How does an antibody grip a site where acids, bases and hydrophobic side chains lie close together? Burying the nonpolar groups tends to help, but nearby charges need partners if they lose their water. The target here, a bacterial response regulatory domain-containing protein, poses this problem on a largely helical surface.

Target sequence: MSQKILVVDDCRLTREITRDMLDEAGFEVVTAECALSANPLIEASPPPDLILMDVVLPDVSGDRKARRMKSREVSRTIPVVLISTKPRDELRRLARQSGADGFLQKPLSRSLLLEEINRLLSS

Starting antibody Fv: VH: QVQLQESGPGLVKPSQTLSLTCSFSGFSARLRGPGIGWIRQPSGKGLEWLAHILPLGIKFYNPSLKSRLTISKDTSKNQVSLKITSVTAADTAVYFCAHLDQPEPFFKYWGQGTLVTVSS VL: DIQMTQSTSSLSASVGDRVTITCRASQSVYSYLNWYQQKPGKAVKLLIYYASSLQSGVPSRFSGSGSGTDYTLTISSLQQEDFATYFCQQIYFDDRTFGQGTKLEIK

Structure prediction before any mutation:
Amino acid sequence: MSQKILVVDDCRLTREITRDMLDEAGFEVVTAECALSANPLIEASPPPDLILMDVVLPDVSGDRKARRMKSREVSRTIPVVLISTKPRDELRRLARQSGADGFLQKPLSRSLLLEEINRLLSS
Amino acid sequence: QVQLQESGPGLVKPSQTLSLTCSFSGFSARLRGPGIGWIRQPSGKGLEWLAHILPLGIKFYNPSLKSRLTISKDTSKNQVSLKITSVTAADTAVYFCAHLDQPEPFFKYWGQGTLVTVSS
Amino acid sequence: DIQMTQSTSSLSASVGDRVTITCRASQSVYSYLNWYQQKPGKAVKLLIYYASSLQSGVPSRFSGSGSGTDYTLTISSLQQEDFATYFCQQIYFDDRTFGQGTKLEIK
């Protein structure tokens, strides 16, 4: 069974590039454009196995969305990786404060993306 | 205690396939096993990353060598194998296997290396 | 292909010296750069990851710095056991390129 990754990013090009990287690696990919439209996908049966969450979203910032997810029973256990152009030290701090399970800087490296996903899904 | 041991043929003739095996122990013996990679070093030269395989089975290959490389794992034997097809003298090197550490994507534990010579 | 250049292939220094080894990438690697130590007859050892983070168990005399294309490994007070070859490696691009190495010899 292929594992399902939810990509939350408001940029269509970013969603397509990320989808291509993940599809090539054998993951099932679903996408959302904002924190609100991600809700039905997060709450689906079965839920995603991991979420890639852009920090800059049009409605609620990704780090705040992650914090809300970690406070709710239905979504608390889903690994969340924050994605941003912010400096690595700042992004690490946001992940720690939100309870996110990991982080990656933009521009995304295919190999670093797949290694982070593998780390979180193989634990 | 983490241990990695390379084994290989020592001598391979040009145009043949070079087969290498990394045997490892001291990791959590889970279904997936650790991430393992291969690096080589020609005599008196630098290091060249060849390939690695992650616990979930995702494979990465050096793009310049990808058409000649095959990495695979046998979790029941705690082994990862690398094959290099159509070898030439340029493939003569010491071959290392190494553990790809978590949570960071770097090679933390390395084997001692095994010399492979490609010669008629 | 990303080239990683260590401009000095060999250098000699005395115990107690401050030593600087440089590594230049042909493109920005966004601080996804590691430093390794290789001693004859010993397994390769990771020293620094993400340009400046010191690996556990590595002496504090080792430090890393740099960003973009230019990175530096510094040994603040050279010790006898630091005789080795040092390699940088970028892990941002798919080829995961190593530098050619810098051999450090103790006078």

Every structure and every effect on binding described here comes from computation, not experiment. Numbering is sequential along each chain; binder residues carry VH or VL, and unprefixed residues belong to the target. Each round tests one swap against the baseline, the best design so far.

Problem: VH F60, in CDR-H2, rests against S111, L114 and E115 on a target helix. Is the VH F60L variant predicted to bind worse than the starting design?

Solution: No, it is predicted to bind better and becomes the baseline. Leucine keeps only the E115 contact. A smaller side chain may fit more comfortably, though the contacts alone do not explain the gain.

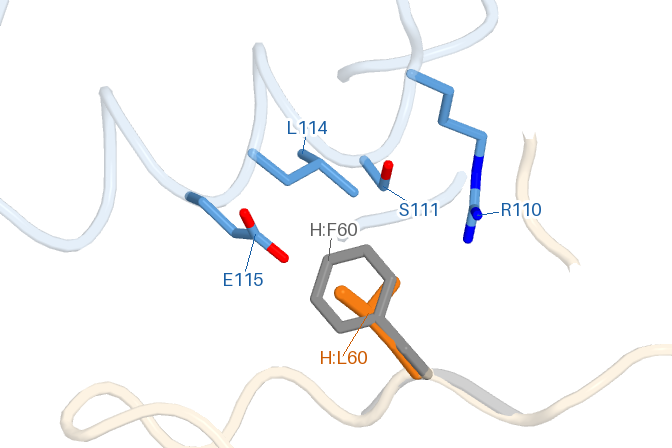
VH F60L beside R110, S111, L114 and E115, with the old side chain gray, the new one orange and target residues blue. Here and below, any dashes link polar atoms that lie close in one sampled model; the text goes by what most predictions agree on, which may be fewer bonds.

Problem: VH L54, in CDR-H2, lies against E115 and N118. Is a colleague right to expect poorer binding from VH L54S?

Solution: Yes, predicted binding is far poorer, and leucine stays. The variant cannot be placed reliably on the target, so its contacts are unknown. Small, polar serine probably cannot replace leucine's packing.

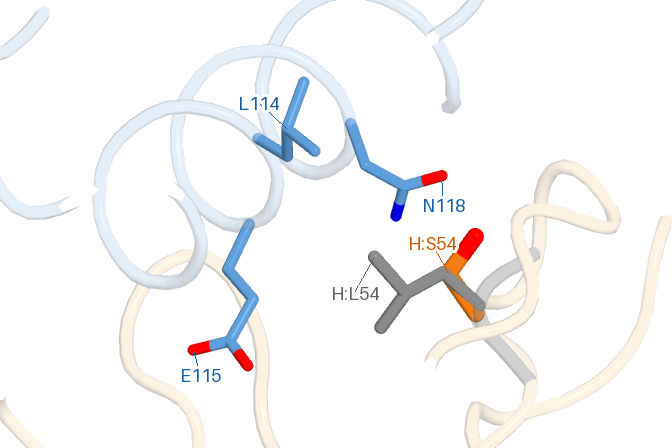
VH L54S, laid onto the baseline's pose, with L114, E115 and N118.

Problem: VL D95, in CDR-L3, has no stable contact with the target. Is the target expected to be bound less tightly after VL D95S?

Solution: No, more tightly in the prediction, and the swap is carried forward. Serine makes no lasting contact either, so any benefit is presumably indirect, through charge or loop shape.

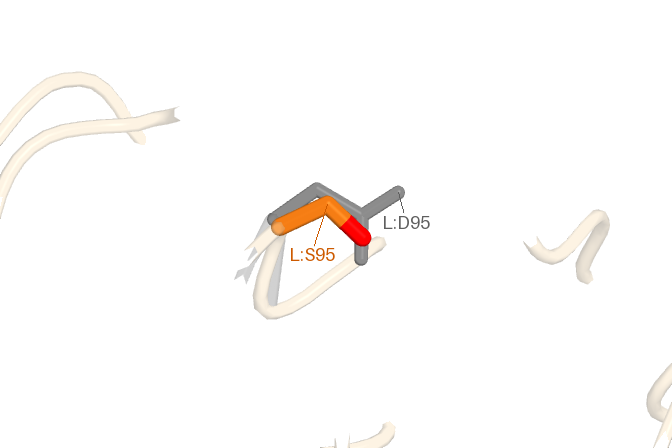
VL D95S, with no target residue close enough to draw.

Problem: VL Y92, in CDR-L3, hydrogen-bonds to the P107 backbone, touches S109 and bonds to it through its own backbone. Is the VL Y92W variant computed to bind worse than the baseline?

Solution: No, it is computed to be about equivalent, and tyrosine stays. Tryptophan keeps the S109 bond and spreads over Q105, K106, P107 and L112. The P107 bond and a salt bridge from VL D94 to R110 disappear, perhaps offsetting the added packing.

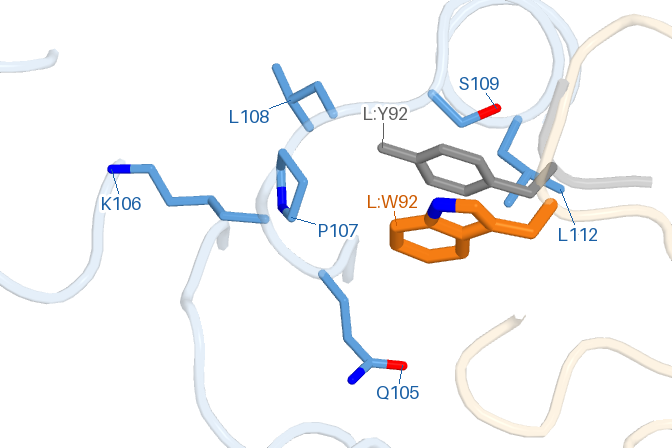
VL Y92W with Q105, K106, P107, S109 and L112.

Problem: VH L56, in CDR-H2, nestles against N118, L121 and S122, and its backbone hydrogen-bonds to N118. Is it true that VH L56N weakens modelled binding?

Solution: Yes, modelled binding is much weaker, so the baseline stands. Asparagine only grazes N118, R119 and S122, and VH I58 loses contact with L114. A polar amide seems a poor substitute for leucine at this end of the helix.

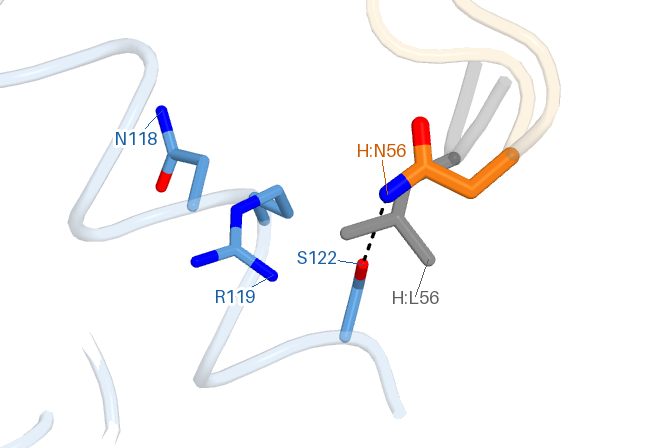
VH L56N with N118, R119 and S122, the old binder laid onto the new pose.

Problem: VH L54H puts an imidazole where leucine meets E115 and N118. Is the target predicted to be bound less tightly?

Solution: Yes, far less tightly in the model, and the swap is dropped. Histidine hydrogen-bonds to E115, but VH L56 loses its hold on N118 and L121. The new bond apparently cannot repay that disruption.

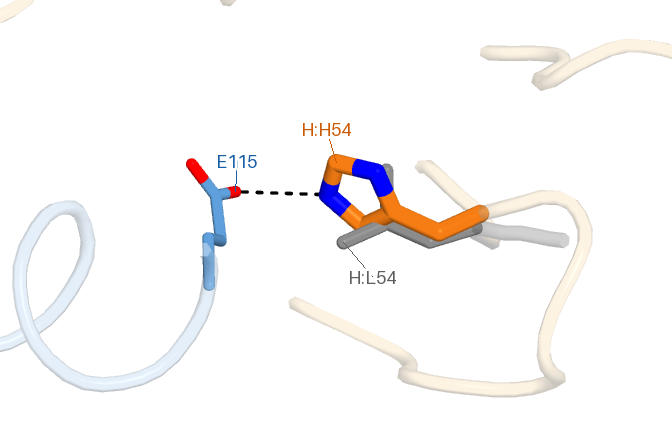
VH L54H with E115, the old binder laid onto the new pose.

Problem: VH L54Y replaces the same leucine, beside E115 and N118, with a larger aromatic ring. Is this variant expected to bind worse than the baseline?

Solution: Yes, it is expected to be far worse, and leucine remains. No dependable pose emerges. Taken with serine and histidine, this suggests that the position needs both leucine's size and its aliphatic character.

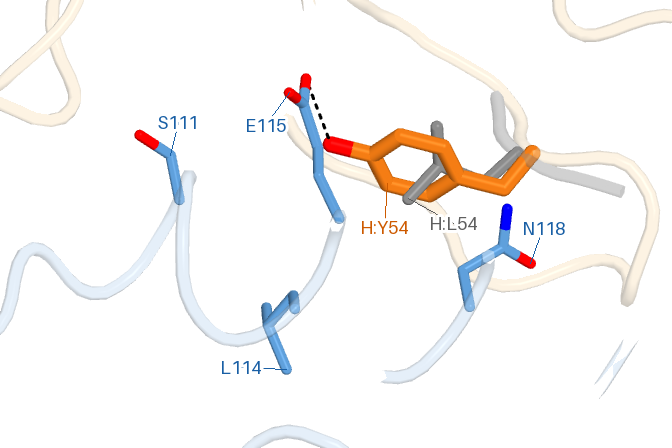
VH L54Y with S111, L114, E115 and N118.

Problem: VL D94, in CDR-L3, forms a salt bridge with R110. A colleague thinks VL D94Q binds more poorly than the baseline; does the prediction agree?

Solution: Yes, predicted binding falls sharply, and aspartate is retained. Glutamine merely brushes R110 and S111. The likely cost is the charge pair, which a neutral amide cannot supply.

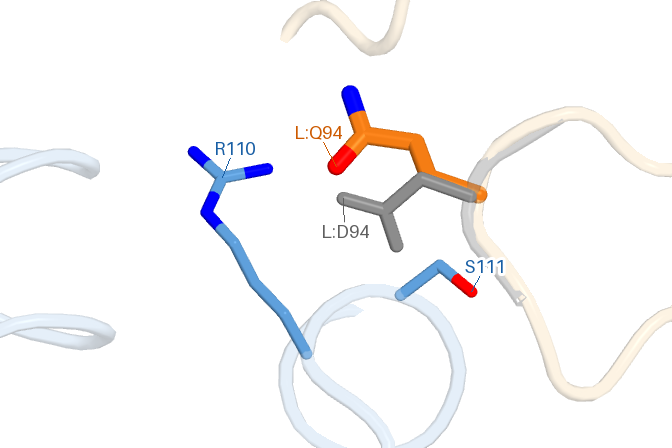
VL D94Q with R110 and S111.

Problem: VL Y92H puts a smaller ring where tyrosine bonds to P107 and S109. Will the target be bound less tightly in the model?

Solution: No, modelled binding is about equally tight, and the baseline is unchanged. Histidine touches both residues and keeps the backbone bond to S109. All three rings share that bond, which may explain the tolerance.

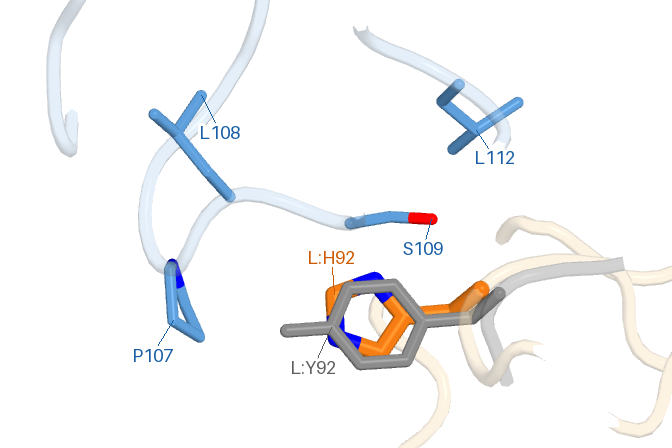
VL Y92H with P107, L108, S109 and L112.

Problem: VL D94G removes the side chain that pairs with R110. Is this variant predicted to bind worse than the baseline?

Solution: Yes, the prediction is far worse, so aspartate stays. Glycine makes no persistent target contact. It may also loosen the loop, but the similar result with glutamine points to the missing charge.

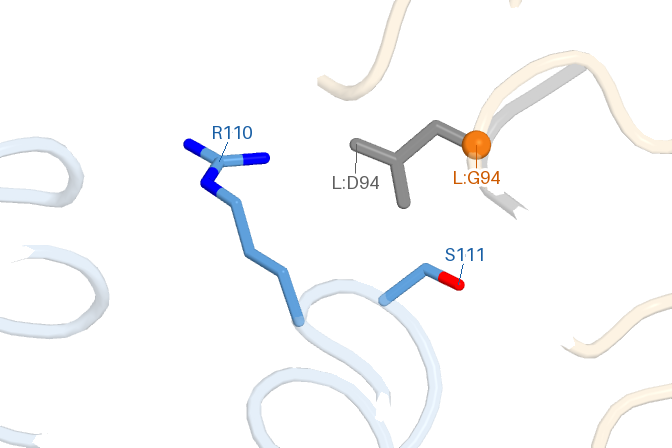
VL D94G with R110 and S111.

Problem: VH D101, in CDR-H3, does not consistently touch the target. Is a colleague right to expect poorer binding from VH D101N?

Solution: No, predicted binding is much stronger, and the swap joins the baseline. Asparagine has no stable contact either, but VH L100 now meets E115, VH Q102 hydrogen-bonds to the E115 backbone and VH I58 reaches N118, while VL R96 loses its bond to S111. Removing a negative charge may let the loop settle nearer the acidic E115.

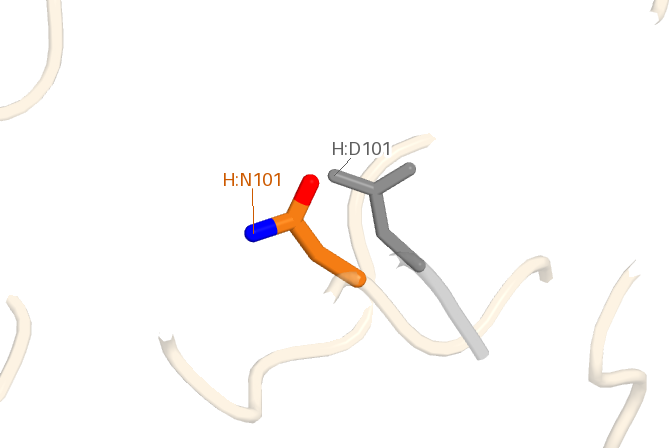
VH D101N, with no target residue close enough to draw.

Problem: VL I91, in CDR-L3, lightly brushes S109 and L112. Is the target expected to be bound less tightly after VL I91T?

Solution: Yes, less tightly by computation, and isoleucine stays. Threonine skims S111 and L112. VL R96 regains its S111 bond, but VL D94 loses its own, VL Y32 loses one to Q105, and VH L100 leaves E115. Isoleucine may help position the surrounding loops.

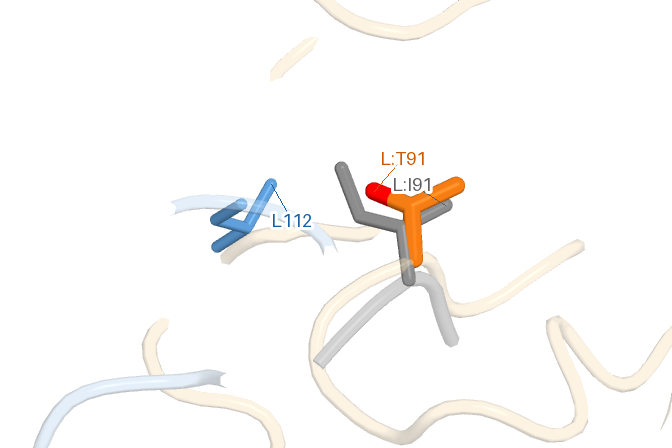
VL I91T with L112.

Problem: VH P103, in CDR-H3, leans on R119. Is the VH P103S variant computed to bind worse than the baseline?

Solution: Yes, computed binding is far worse, and proline is kept. Serine scarcely reaches R119, and the three contacts gained with VH D101N vanish. Proline's rigid ring probably holds the loop in a shape that suits the helix.

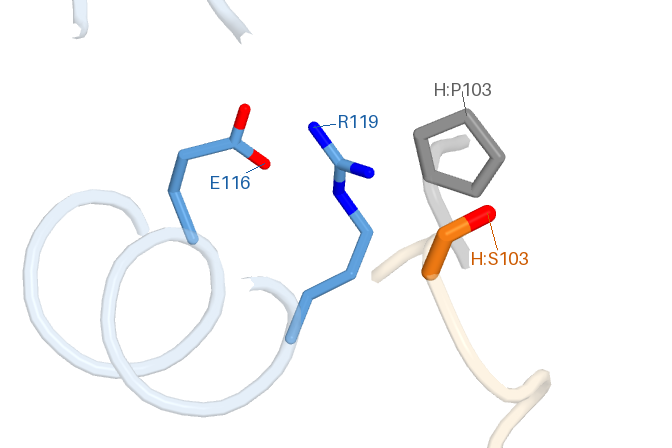
VH P103S with E116 and R119.

Problem: VH E104, in CDR-H3, forms salt bridges with R88 and R92. Is it true that VH E104K weakens predicted binding?

Solution: Yes, predicted binding weakens greatly, and glutamate stays. Lysine finds no steady partner, and VL Y32 and VL Y50 lose hydrogen bonds to Q105. Reversing the charge likely turns attraction to the two arginines into repulsion.

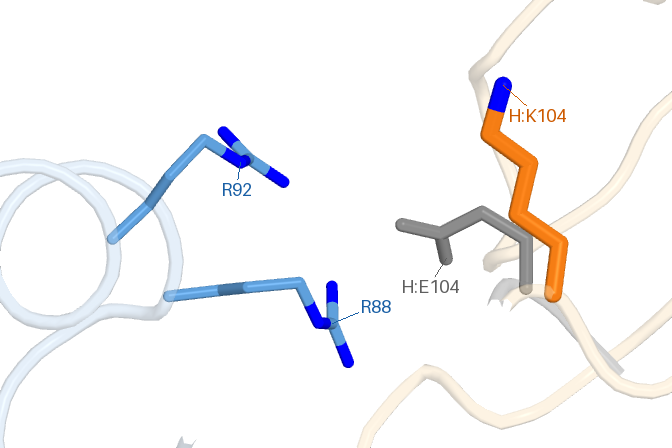
VH E104K with R88 and R92.

Problem: VH L56H introduces a polar ring where leucine covers N118, L121 and S122. Will the target be bound less tightly in the model?

Solution: Yes, modelled binding is far looser, and the swap is set aside. Histidine touches all three and hydrogen-bonds to the backbones of L121 and S122, but the bond to N118 is gone. As with asparagine, losing that bond and leucine's nonpolar surface may be the cost.

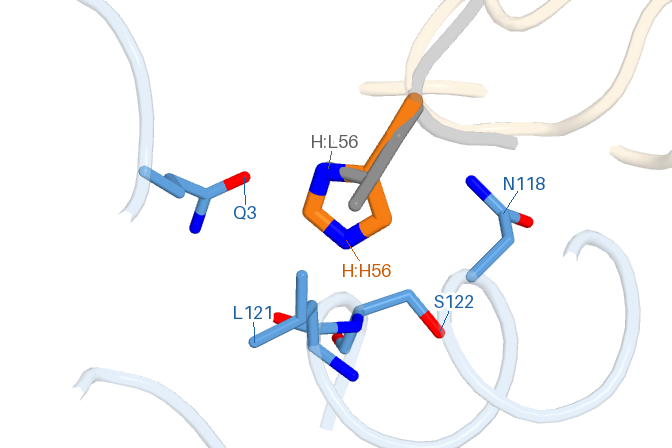
VH L56H with Q3, N118, L121 and S122.

Problem: VH R32, in CDR-H1, makes only glancing contact with S122. Is the VH R32E variant predicted to bind worse than the baseline?

Solution: No, it is predicted to be roughly equivalent, and arginine stays. Glutamate also just grazes S122, suggesting that charge matters little at this edge.

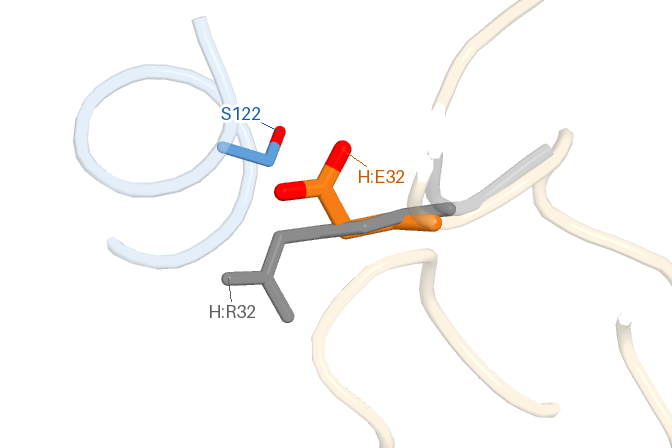
VH R32E with S122.

The best design overall combines VH F60L/D101N with VL D95S. Its interface is modelled with confidence, and it is predicted to bind far better than the start.

Final sequence: VH: QVQLQESGPGLVKPSQTLSLTCSFSGFSARLRGPGIGWIRQPSGKGLEWLAHILPLGIKLYNPSLKSRLTISKDTSKNQVSLKITSVTAADTAVYFCAHLNQPEPFFKYWGQGTLVTVSS VL: DIQMTQSTSSLSASVGDRVTITCRASQSVYSYLNWYQQKPGKAVKLLIYYASSLQSGVPSRFSGSGSGTDYTLTISSLQQEDFATYFCQQIYFDSRTFGQGTKLEIK

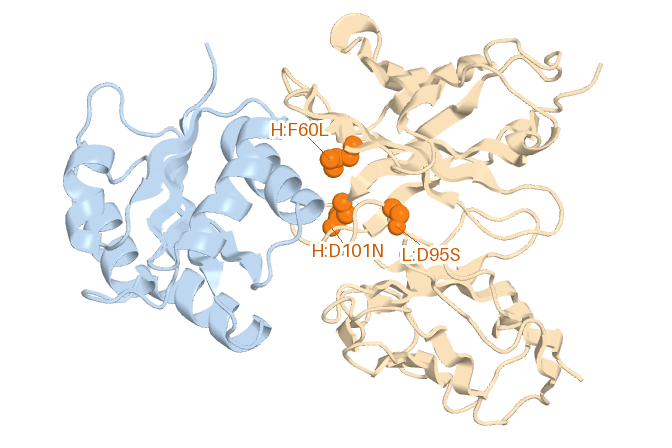
The final complex, with the target pale blue, the binder pale orange and side chains that differ from the start as orange spheres.

Against this target, the predictions favor aliphatic packing along the helix from E115 to S122, supported by matched charges. They favor leucine at VH 54 and VH 56, leucine over phenylalanine at VH 60, and proline at VH 103 against R119. Acids suit VH 104, facing R88 and R92, and VL 94, facing R110. VH H52 and VL R96 partner E115, although neither is varied here.

Where direct contact is slight or absent, the predictions prefer asparagine at VH 101 and serine at VL 95 to aspartate, and isoleucine to threonine at VL 91. VL 92 accepts any of three rings, and VH 32 either charge. What they disfavor is removing the paired acids, replacing VH P103 with serine, or trading VH L54 or VH L56 for polar or aromatic side chains, even ones that add hydrogen bonds.